User: An arginine on a helix of my target, a bacterial DUF2470 domain-containing protein, sits among the light-chain loops of an antibody Fv.

The target sequence: MAAYERLTAMNGEEAVRLAASYLKERIPLEVVAEDDHSVTLSGGDGTVTISAHSHGMETAVSVTTDQLRTSRIDIEAQHYLNQLPYQPGDKQRR

The starting design: VH: EVQLVESGGGLVQPGGSLRLSCAASGFDKEAYFMSWVRQAPGKGLEWVASILVPSTFTDYADSVKGRFTISADTSKNTAYLQMNSLRAEDTAVYYCARTGPYTLFLRLWGQGTLVTVSS VL: DIQMTQSPSSLSASVGDRVTITCRASQDIFISLAWYQQKPGKAPKLLIYSADKLQSGVPSRFSGSGSGTDFTLTISSLQPEDFATYYCQQGDLFISTFGQGTKVEIK

Predicted structure:
Amino acid sequence: MAAYERLTAMNGEEAVRLAASYLKERIPLEVVAEDDHSVTLSGGDGTVTISAHSHGMETAVSVTTDQLRTSRIDIEAQHYLNQLPYQPGDKQRR
Amino acid sequence: EVQLVESGGGLVQPGGSLRLSCAASGFDKEAYFMSWVRQAPGKGLEWVASILVPSTFTDYADSVKGRFTISADTSKNTAYLQMNSLRAEDTAVYYCARTGPYTLFLRLWGQGTLVTVSS
Amino acid sequence: DIQMTQSPSSLSASVGDRVTITCRASQDIFISLAWYQQKPGKAPKLLIYSADKLQSGVPSRFSGSGSGTDFTLTISSLQPEDFATYYCQQGDLFISTFGQGTKVEIK
């Protein structure tokens, strides 16, 4: 089981939904659970949960998987988090 | 089905300004991107700017940074491109395009609006 | 910045031919690639997303393949309505990079 987190200036619900879209377009996954602040995706390659919570004036976006850090799910999840803007007005990292 | 309609194109002198609008006929209340993509006569597609709706998070191509501003009015389902300090090389058809919910690729496109920058 | 290079820049082919267009990314983009078709005077149209997934309403003669840096769009049996320019696009979270386009002309 692996876990990753990134602080972002992005709204938490938007970051969770974008993470789901990002991962579903790259890995065969289906939504198996969802609420205002989290989504769980599952498929043949494993299970991933993306959640967001307030961290002061910022949002913390957390990802957990049931996979090893070298799995495709884990690699793509870290790729997503590394693209998140971490200050208001920040540009997305390319 | 959602349709996108651009407006506001026209003829303008170098150094001038124009404001383009992109109205959506339906509303997706989920987070999505609105983008402007332009095409100079006889040339390929060039991404110009994107905005994450309903957030104000934006990004721009280097060629337009500091001159163009993308914005959105979610109450009107409309995105805007304010173009200032226009140059001849900004002459193009400007398309608005949008992702849908849970997608990062430009699924919906308008028909474009022509901007001509010449003396 | 990621650069997207298409090959060839143009081609001519007959109805019924198999047509192959390639796109190369300057960095590993896994499967974050889309293909668009643009007919003269019209807006672009999404054909393929995530490298090999066919967009709804697109004829099955279109297919995509590849991962990493090398991607291919294939038209299995070219039709007269396939006269168009084709663009690949790297799709990342906020910034989109297009290839320079491939013009397909029907003989």

How do they meet?

Advisor: That arginine is Arg26. I number sequentially along each chain and mark binder residues HC (heavy chain) or LC (light chain), so unmarked residues are the target's. All structures and binding outcomes here are computer predictions, not measurements.

LC Phe30, LC Ile31 and LC Ser32 lie against Arg26, while the third HC loop meets neighbouring Glu25. The other HC loops cover Met10, Glu14, Arg17, Leu18 and Pro85, and LC Leu93 nestles among Leu18, Tyr80 and Gln83.

User: What happens with HC phenylalanine 57 to arginine and HC phenylalanine 105 to asparagine?

Advisor: Predicted binding is reduced. The original rings rest on Pro85 and Glu25, respectively. The variant cannot be placed reliably, so lost packing is only a possible explanation.

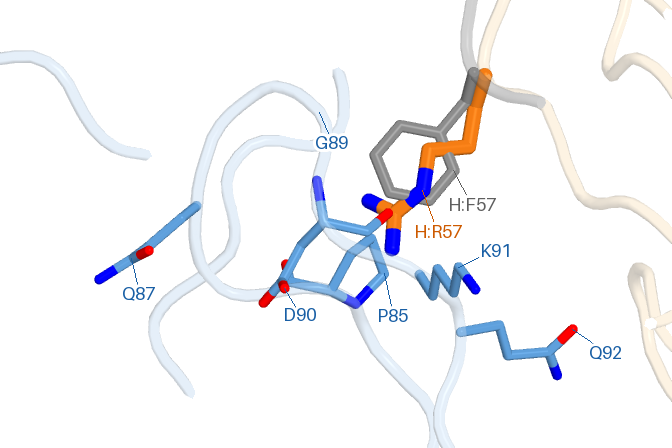
HC phenylalanine 57 to arginine is overlaid on the earlier pose near Pro85 and Gln87, with the old side chain gray, the new orange and target residues blue. In every panel, a dashed line is a polar contact in that particular model; the text goes by what most predictions agree on, which may be fewer bonds.

User: And HC threonine 103 to lysine with LC leucine 93 to valine?

Advisor: This is a poorer predicted binder. HC Lys103 loses threonine's hydrogen bond to Glu25, although HC Arg107 gains a salt bridge there. LC Val93 keeps leucine's partners and adds Tyr22, so the contacts give no clear cause.

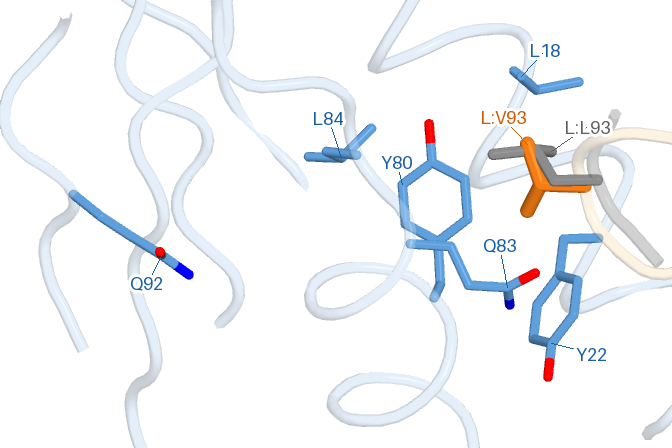
LC leucine 93 to valine is shown among Leu18, Tyr22, Tyr80 and Gln83.

User: What about HC glutamate 30 to aspartate, HC tyrosine 102 to glycine and LC isoleucine 95 to threonine?

Advisor: Predicted binding is essentially unchanged, so the starting design stays. HC Asp30 turns packing against Arg17 into a salt bridge. HC Gly102 gives up tyrosine's packing on Arg17 and Ala20 and its hydrogen bonds to Ser21 and Glu34, while LC Thr95 loses contact with Arg94. Gains and losses may cancel.

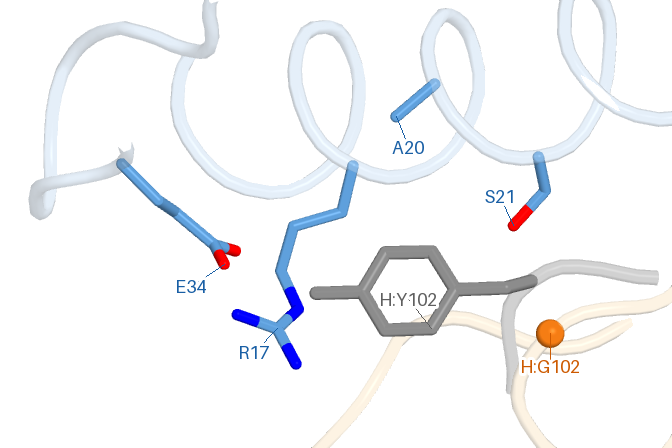
HC tyrosine 102 to glycine appears beside Arg17, Ala20, Ser21 and Glu34.

User: How about HC phenylalanine 57 to leucine, LC aspartate 92 to glutamate and LC leucine 93 to phenylalanine?

Advisor: The calculation disfavors them. HC Leu57 keeps Pro85 and adds Met10, and LC Phe93 adds Tyr22, but both LC positions lose their hydrogen bonds to Gln83. Extra hydrophobic contact may not repay that loss.

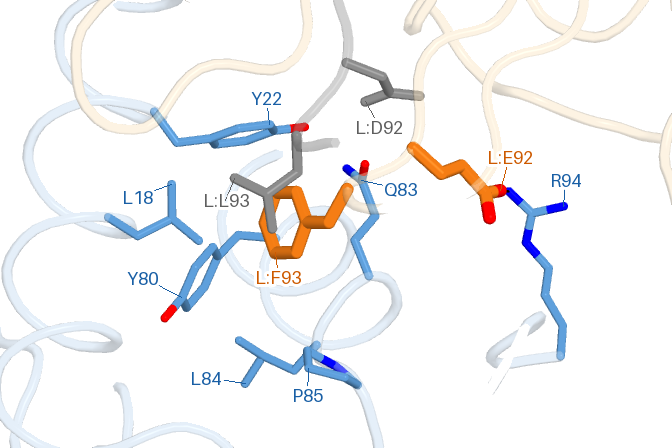
LC leucine 93 to phenylalanine and LC aspartate 92 to glutamate are drawn with Leu18, Tyr22, Tyr80 and Gln83.

User: What of HC valine 53 to arginine with HC tyrosine 102 to leucine?

Advisor: The pair is predicted to be harmless, but is not kept. HC Val53 only grazes Glu14, and arginine finds no lasting partner. HC Leu102 loses tyrosine's contacts and just brushes Glu25. Both variants lacking this tyrosine hold level, suggesting it contributes less than its contacts imply.

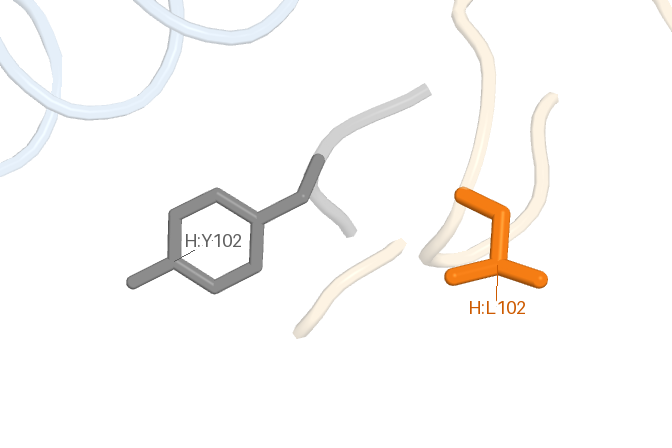
HC tyrosine 102 to leucine is shown with the old binder overlaid on the new pose.

User: And HC alanine 31 to isoleucine with HC phenylalanine 105 to arginine?

Advisor: Predicted binding is improved, making this the best design so far. The larger HC Ile31 reaches Arg17 as well as Glu14. HC Arg105 forms a salt bridge with Glu25, plausibly suiting a carboxylate better than the nonpolar ring does. Either replacement could account for the gain, which comes despite HC Tyr102 losing its hydrogen bond to Ser21.

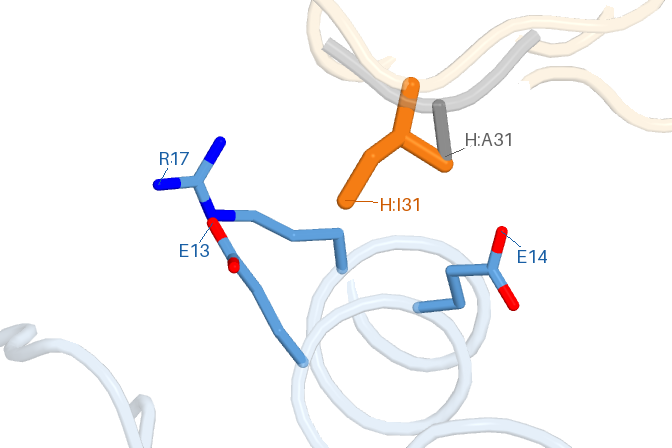
HC alanine 31 to isoleucine appears beside Glu13, Glu14 and Arg17.

User: From there, what about HC threonine 103 to arginine and LC serine 50 to tyrosine?

Advisor: They bring a large predicted loss. Beforehand, HC Thr103 hydrogen-bonds to Glu25 and LC Ser50 skims it. Bulkier side chains might crowd that spot, but the variant has no dependable pose to confirm this.

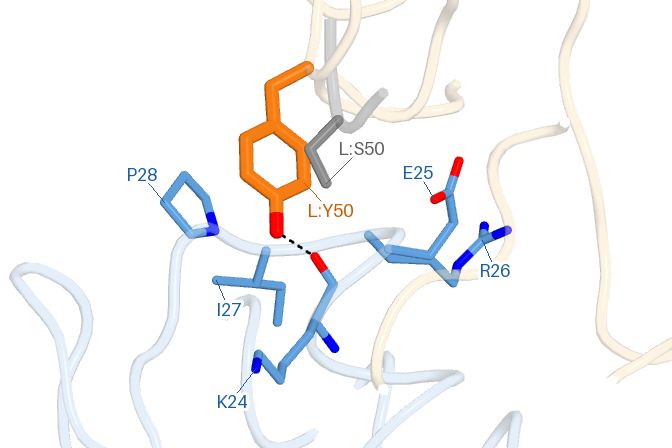
LC serine 50 to tyrosine is drawn with the target stretch from Lys24 to Pro28.

User: What about HC arginine 105 to phenylalanine with LC isoleucine 31 to threonine?

Advisor: Predicted binding is reduced. The Glu25 salt bridge reverts to simple packing, and LC Thr31 leaves Arg26, scarcely reaching Glu76. LC Asp92 also loses the salt bridge it makes with Arg26 in the best design so far, so weaker charge pairing may be responsible.

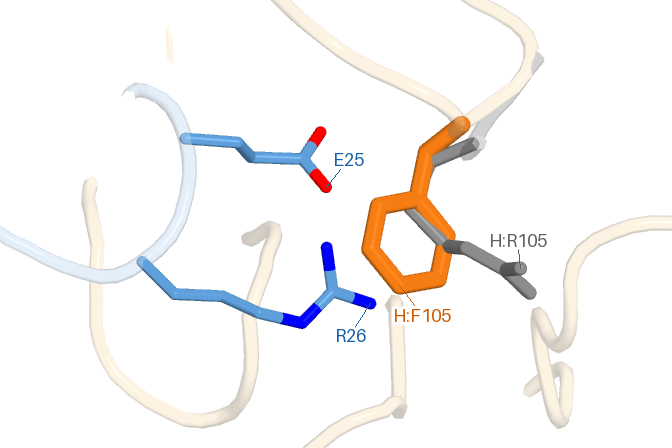
HC arginine 105 to phenylalanine appears near Glu25 and Arg26, with the old binder overlaid on the new pose.

User: And HC arginine 105 to alanine with LC phenylalanine 30 to tyrosine?

Advisor: This variant is disfavored by the calculation. Short, uncharged HC Ala105 has no stable target contact, while the LC ring moves from Arg72 to Arg26 and Ile27. The missing Glu25 salt bridge is a likely contributor, though its effect is not isolated.

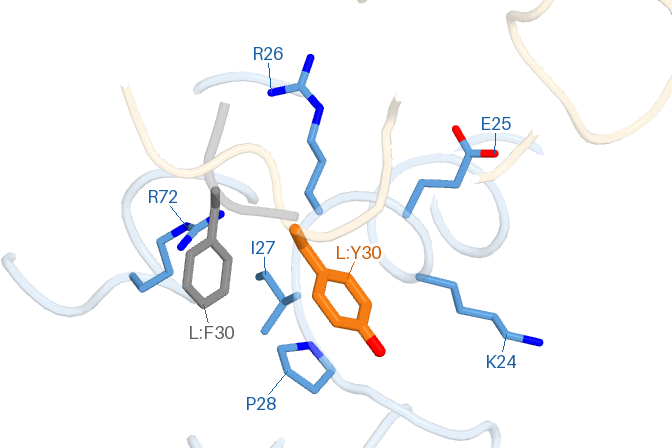
LC phenylalanine 30 to tyrosine is shown with Arg26, Ile27 and Arg72.

User: How do HC leucine 52 to glutamine and HC phenylalanine 57 to methionine fare?

Advisor: Together they are predicted to be harmful. HC Gln52 trades packing on Leu18 for a hydrogen bond to Glu14, and HC Met57 keeps Ala9 and Pro85 but loses Met10. Thinner hydrophobic cover may matter, though HC Arg105 also loses its salt bridge and HC Tyr102 its contact with Lys24.

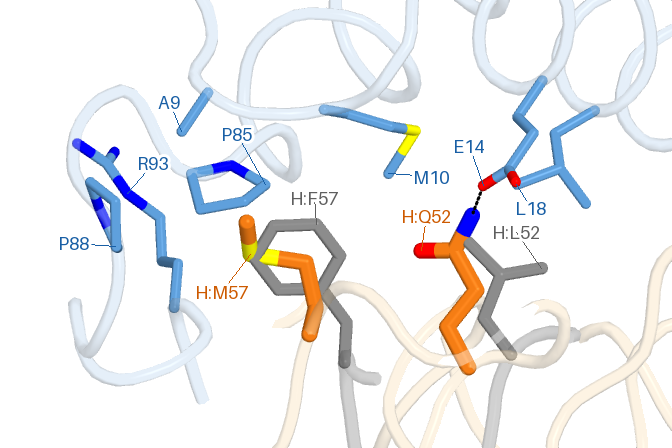
HC phenylalanine 57 to methionine and HC leucine 52 to glutamine appear with Ala9, Met10, Glu14, Leu18 and Pro85.

User: What about HC serine 55 to arginine and HC threonine 103 to asparagine?

Advisor: Predicted binding is about the same, and neither is carried forward. HC Arg55 swaps serine's hydrogen bonding with Glu14 for a salt bridge, while HC Asn103 loses the hydrogen bond to Glu25. Elsewhere, packing is gained on Glu25 but lost on Arg17, Leu18 and Lys24, perhaps offsetting the new charge pair.

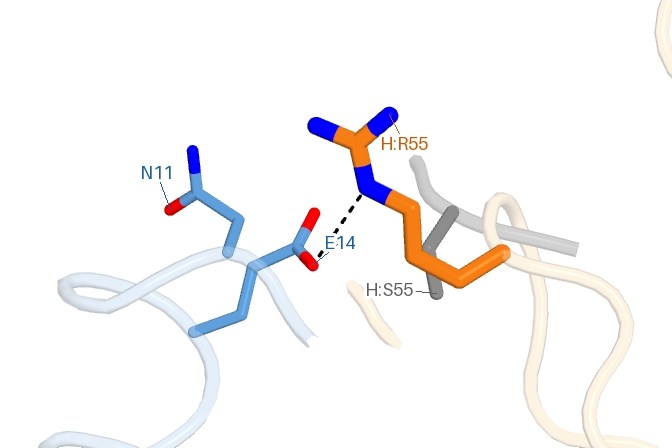
HC serine 55 to arginine is drawn beside Asn11 and Glu14.

User: And HC arginine 105 to phenylalanine with LC aspartate 92 to glycine?

Advisor: The result is a predicted loss. HC Phe105 has packing and a backbone hydrogen bond with Glu25, but no salt bridge. LC Gly92 forfeits aspartate's salt bridge to Arg26 and hydrogen bonds to Tyr22, His79 and Gln83. LC Ser32 and LC Leu93 lose hydrogen bonds too, suggesting that a wider polar network loosens.

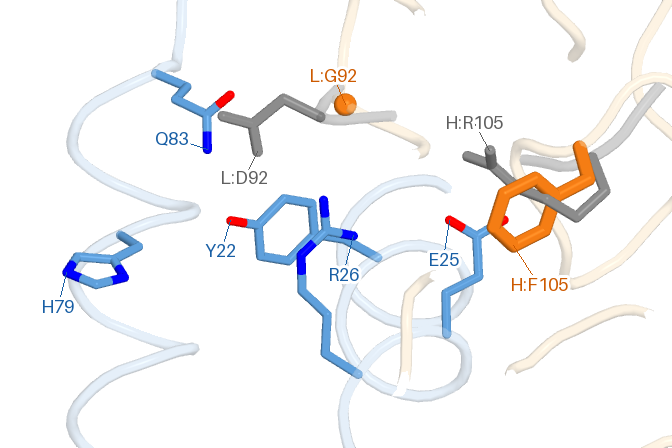
LC aspartate 92 to glycine and HC arginine 105 to phenylalanine are shown with Tyr22, Glu25, Arg26, His79 and Gln83.

User: What of HC glutamate 30 to aspartate with HC threonine 58 to serine?

Advisor: The calculation favors this variant, which becomes the best design so far. HC Glu30 has no steady partner at this stage, whereas the shorter aspartate forms a salt bridge with Arg17. HC position 58 has no lasting contact either way. The bridge is a plausible cause, though it also appears in the earlier aspartate variant, where other replacements may mask a benefit.

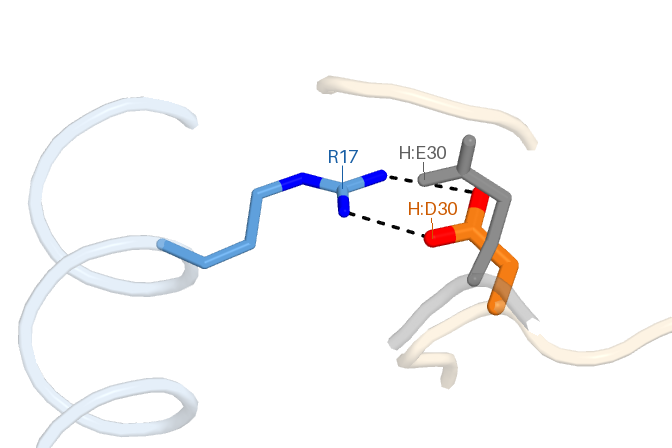
HC glutamate 30 to aspartate appears beside Arg17.

User: How about LC glycine 91 to glutamate and LC aspartate 92 to phenylalanine?

Advisor: Predicted binding is greatly reduced. LC Glu91 exchanges a backbone hydrogen bond to Arg26 for a salt bridge, but LC Phe92 loses the polar links to Tyr22, Arg26 and His79 and only leans on Gln83. The binder shifts, bringing LC Phe30 onto Ile75 and Glu76 while shedding HC contacts with Glu13, Arg17 and Leu18. An acid one position over apparently cannot make up for this.

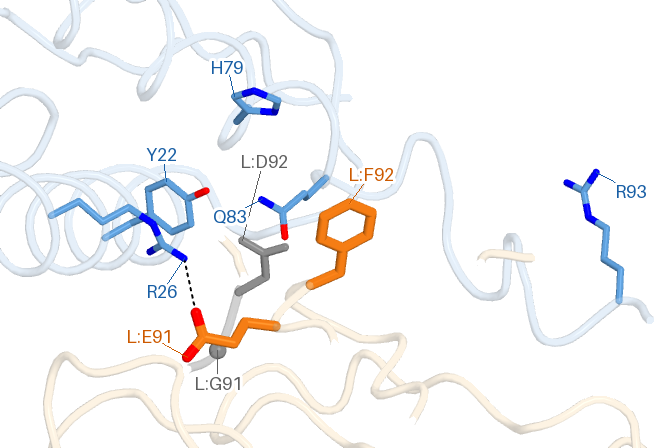
LC aspartate 92 to phenylalanine and LC glycine 91 to glutamate are drawn with Tyr22, Arg26, His79 and Gln83.

User: And HC valine 53 to leucine, HC threonine 56 to glutamine and LC isoleucine 31 to leucine?

Advisor: This is a better predicted binder and becomes the best design so far. HC Leu53 still only grazes Glu14, HC position 56 remains without a steady partner, and LC Leu31 keeps Arg26 and Pro28 while losing Ile27. The contacts do not explain the gain.

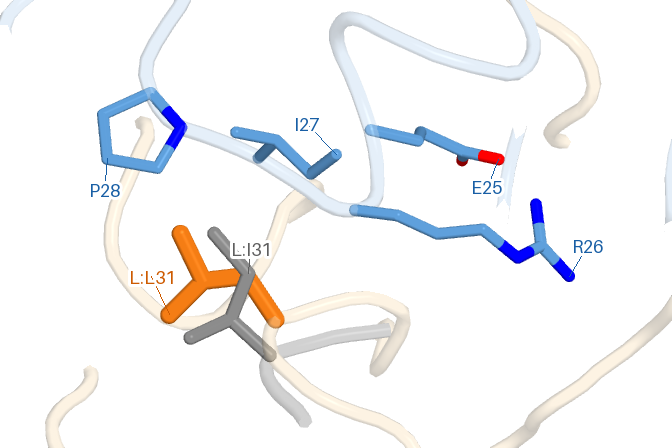
LC isoleucine 31 to leucine is shown with Glu25, Arg26, Ile27 and Pro28.

User: What about HC phenylalanine 57 to lysine and HC arginine 105 to proline?

Advisor: The calculation strongly disfavors them. HC Lys57 retains Pro85 but loses Ala9 and Met10, and HC Pro105 hardly reaches Glu25. Losing hydrophobic cover and a salt bridge together probably matters, and proline may also constrain the loop.

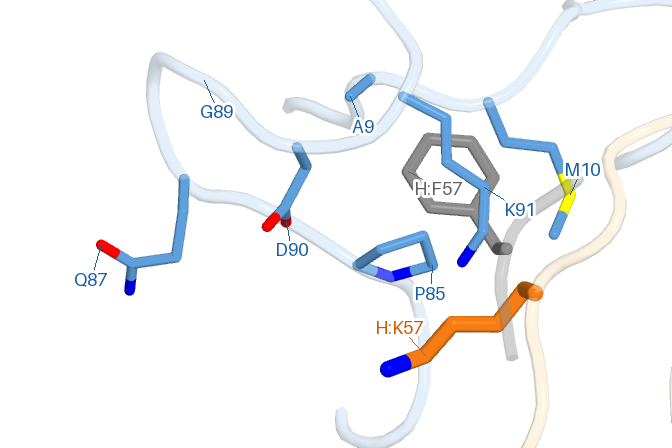
HC phenylalanine 57 to lysine appears near Ala9, Met10 and Pro85.

User: And LC leucine 31 to aspartate with LC aspartate 92 to glutamine?

Advisor: This is a far poorer predicted binder. LC Asp31 gives up leucine's packing on Arg26 and Pro28 and, despite its charge, merely brushes the arginine. Neutral LC Gln92 loses the Arg26 salt bridge and His79 hydrogen bond. Arg26 seems to prefer nonpolar cover alongside a well-placed acid.

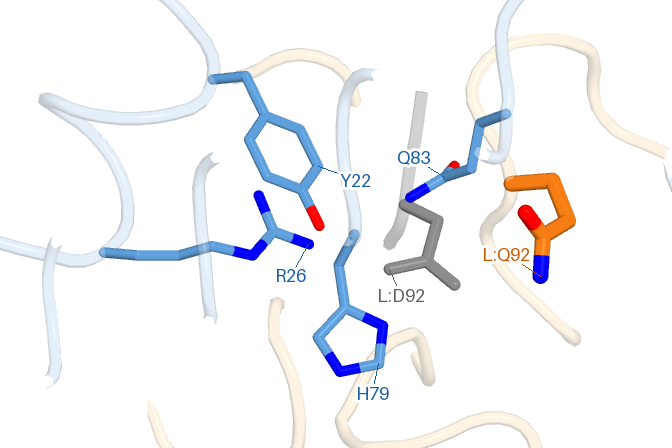
LC aspartate 92 to glutamine is drawn with Tyr22, Arg26, His79 and Gln83.

User: Which design is best overall?

Advisor: The best predicted binder is this one: VH: EVQLVESGGGLVQPGGSLRLSCAASGFDKDIYFMSWVRQAPGKGLEWVASILLPSQFSDYADSVKGRFTISADTSKNTAYLQMNSLRAEDTAVYYCARTGPYTLRLRLWGQGTLVTVSS VL: DIQMTQSPSSLSASVGDRVTITCRASQDIFLSLAWYQQKPGKAPKLLIYSADKLQSGVPSRFSGSGSGTDFTLTISSLQPEDFATYYCQQGDLFISTFGQGTKVEIK

On the HC it carries glutamate 30 to aspartate, alanine 31 to isoleucine, valine 53 to leucine, threonine 56 to glutamine, threonine 58 to serine and phenylalanine 105 to arginine, and on the LC, isoleucine 31 to leucine. Predicted binding is greatly improved over the start, with moderate confidence in the modelled interface.

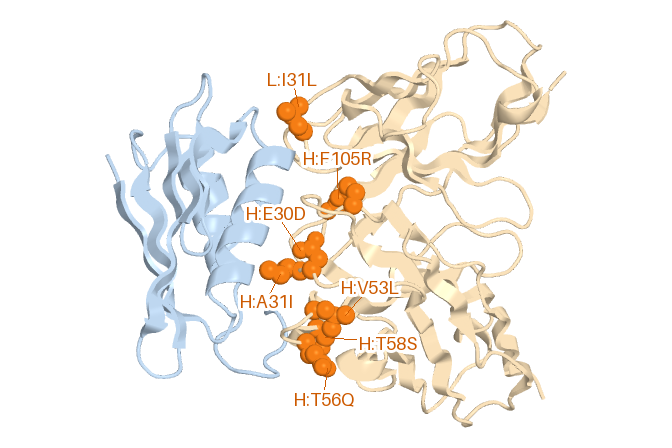
The whole final complex has the target in pale blue, the binder in pale orange and side chains that differ from the start as orange spheres.

User: What does this target want from a binder?

Advisor: The predictions favor well-placed opposite charges: HC Arg105 for Glu25, HC Asp30 for Arg17, and LC Asp92 for Arg26 and its polar neighbours. They also favor nonpolar cover, with LC Phe30 and LC Leu31 around Arg26, HC Ile31 along Glu14 and Arg17, and HC Leu52, HC Phe57 and LC Leu93 across Met10, Leu18, Tyr80 and Pro85. HC position 102 appears tolerant.

They disfavor variants that remove HC Arg105 or LC Asp92, put a positive charge at HC position 57 or 103, or make HC position 52 or LC position 31 polar. Because every variant combines replacements, each single-position preference remains an inference.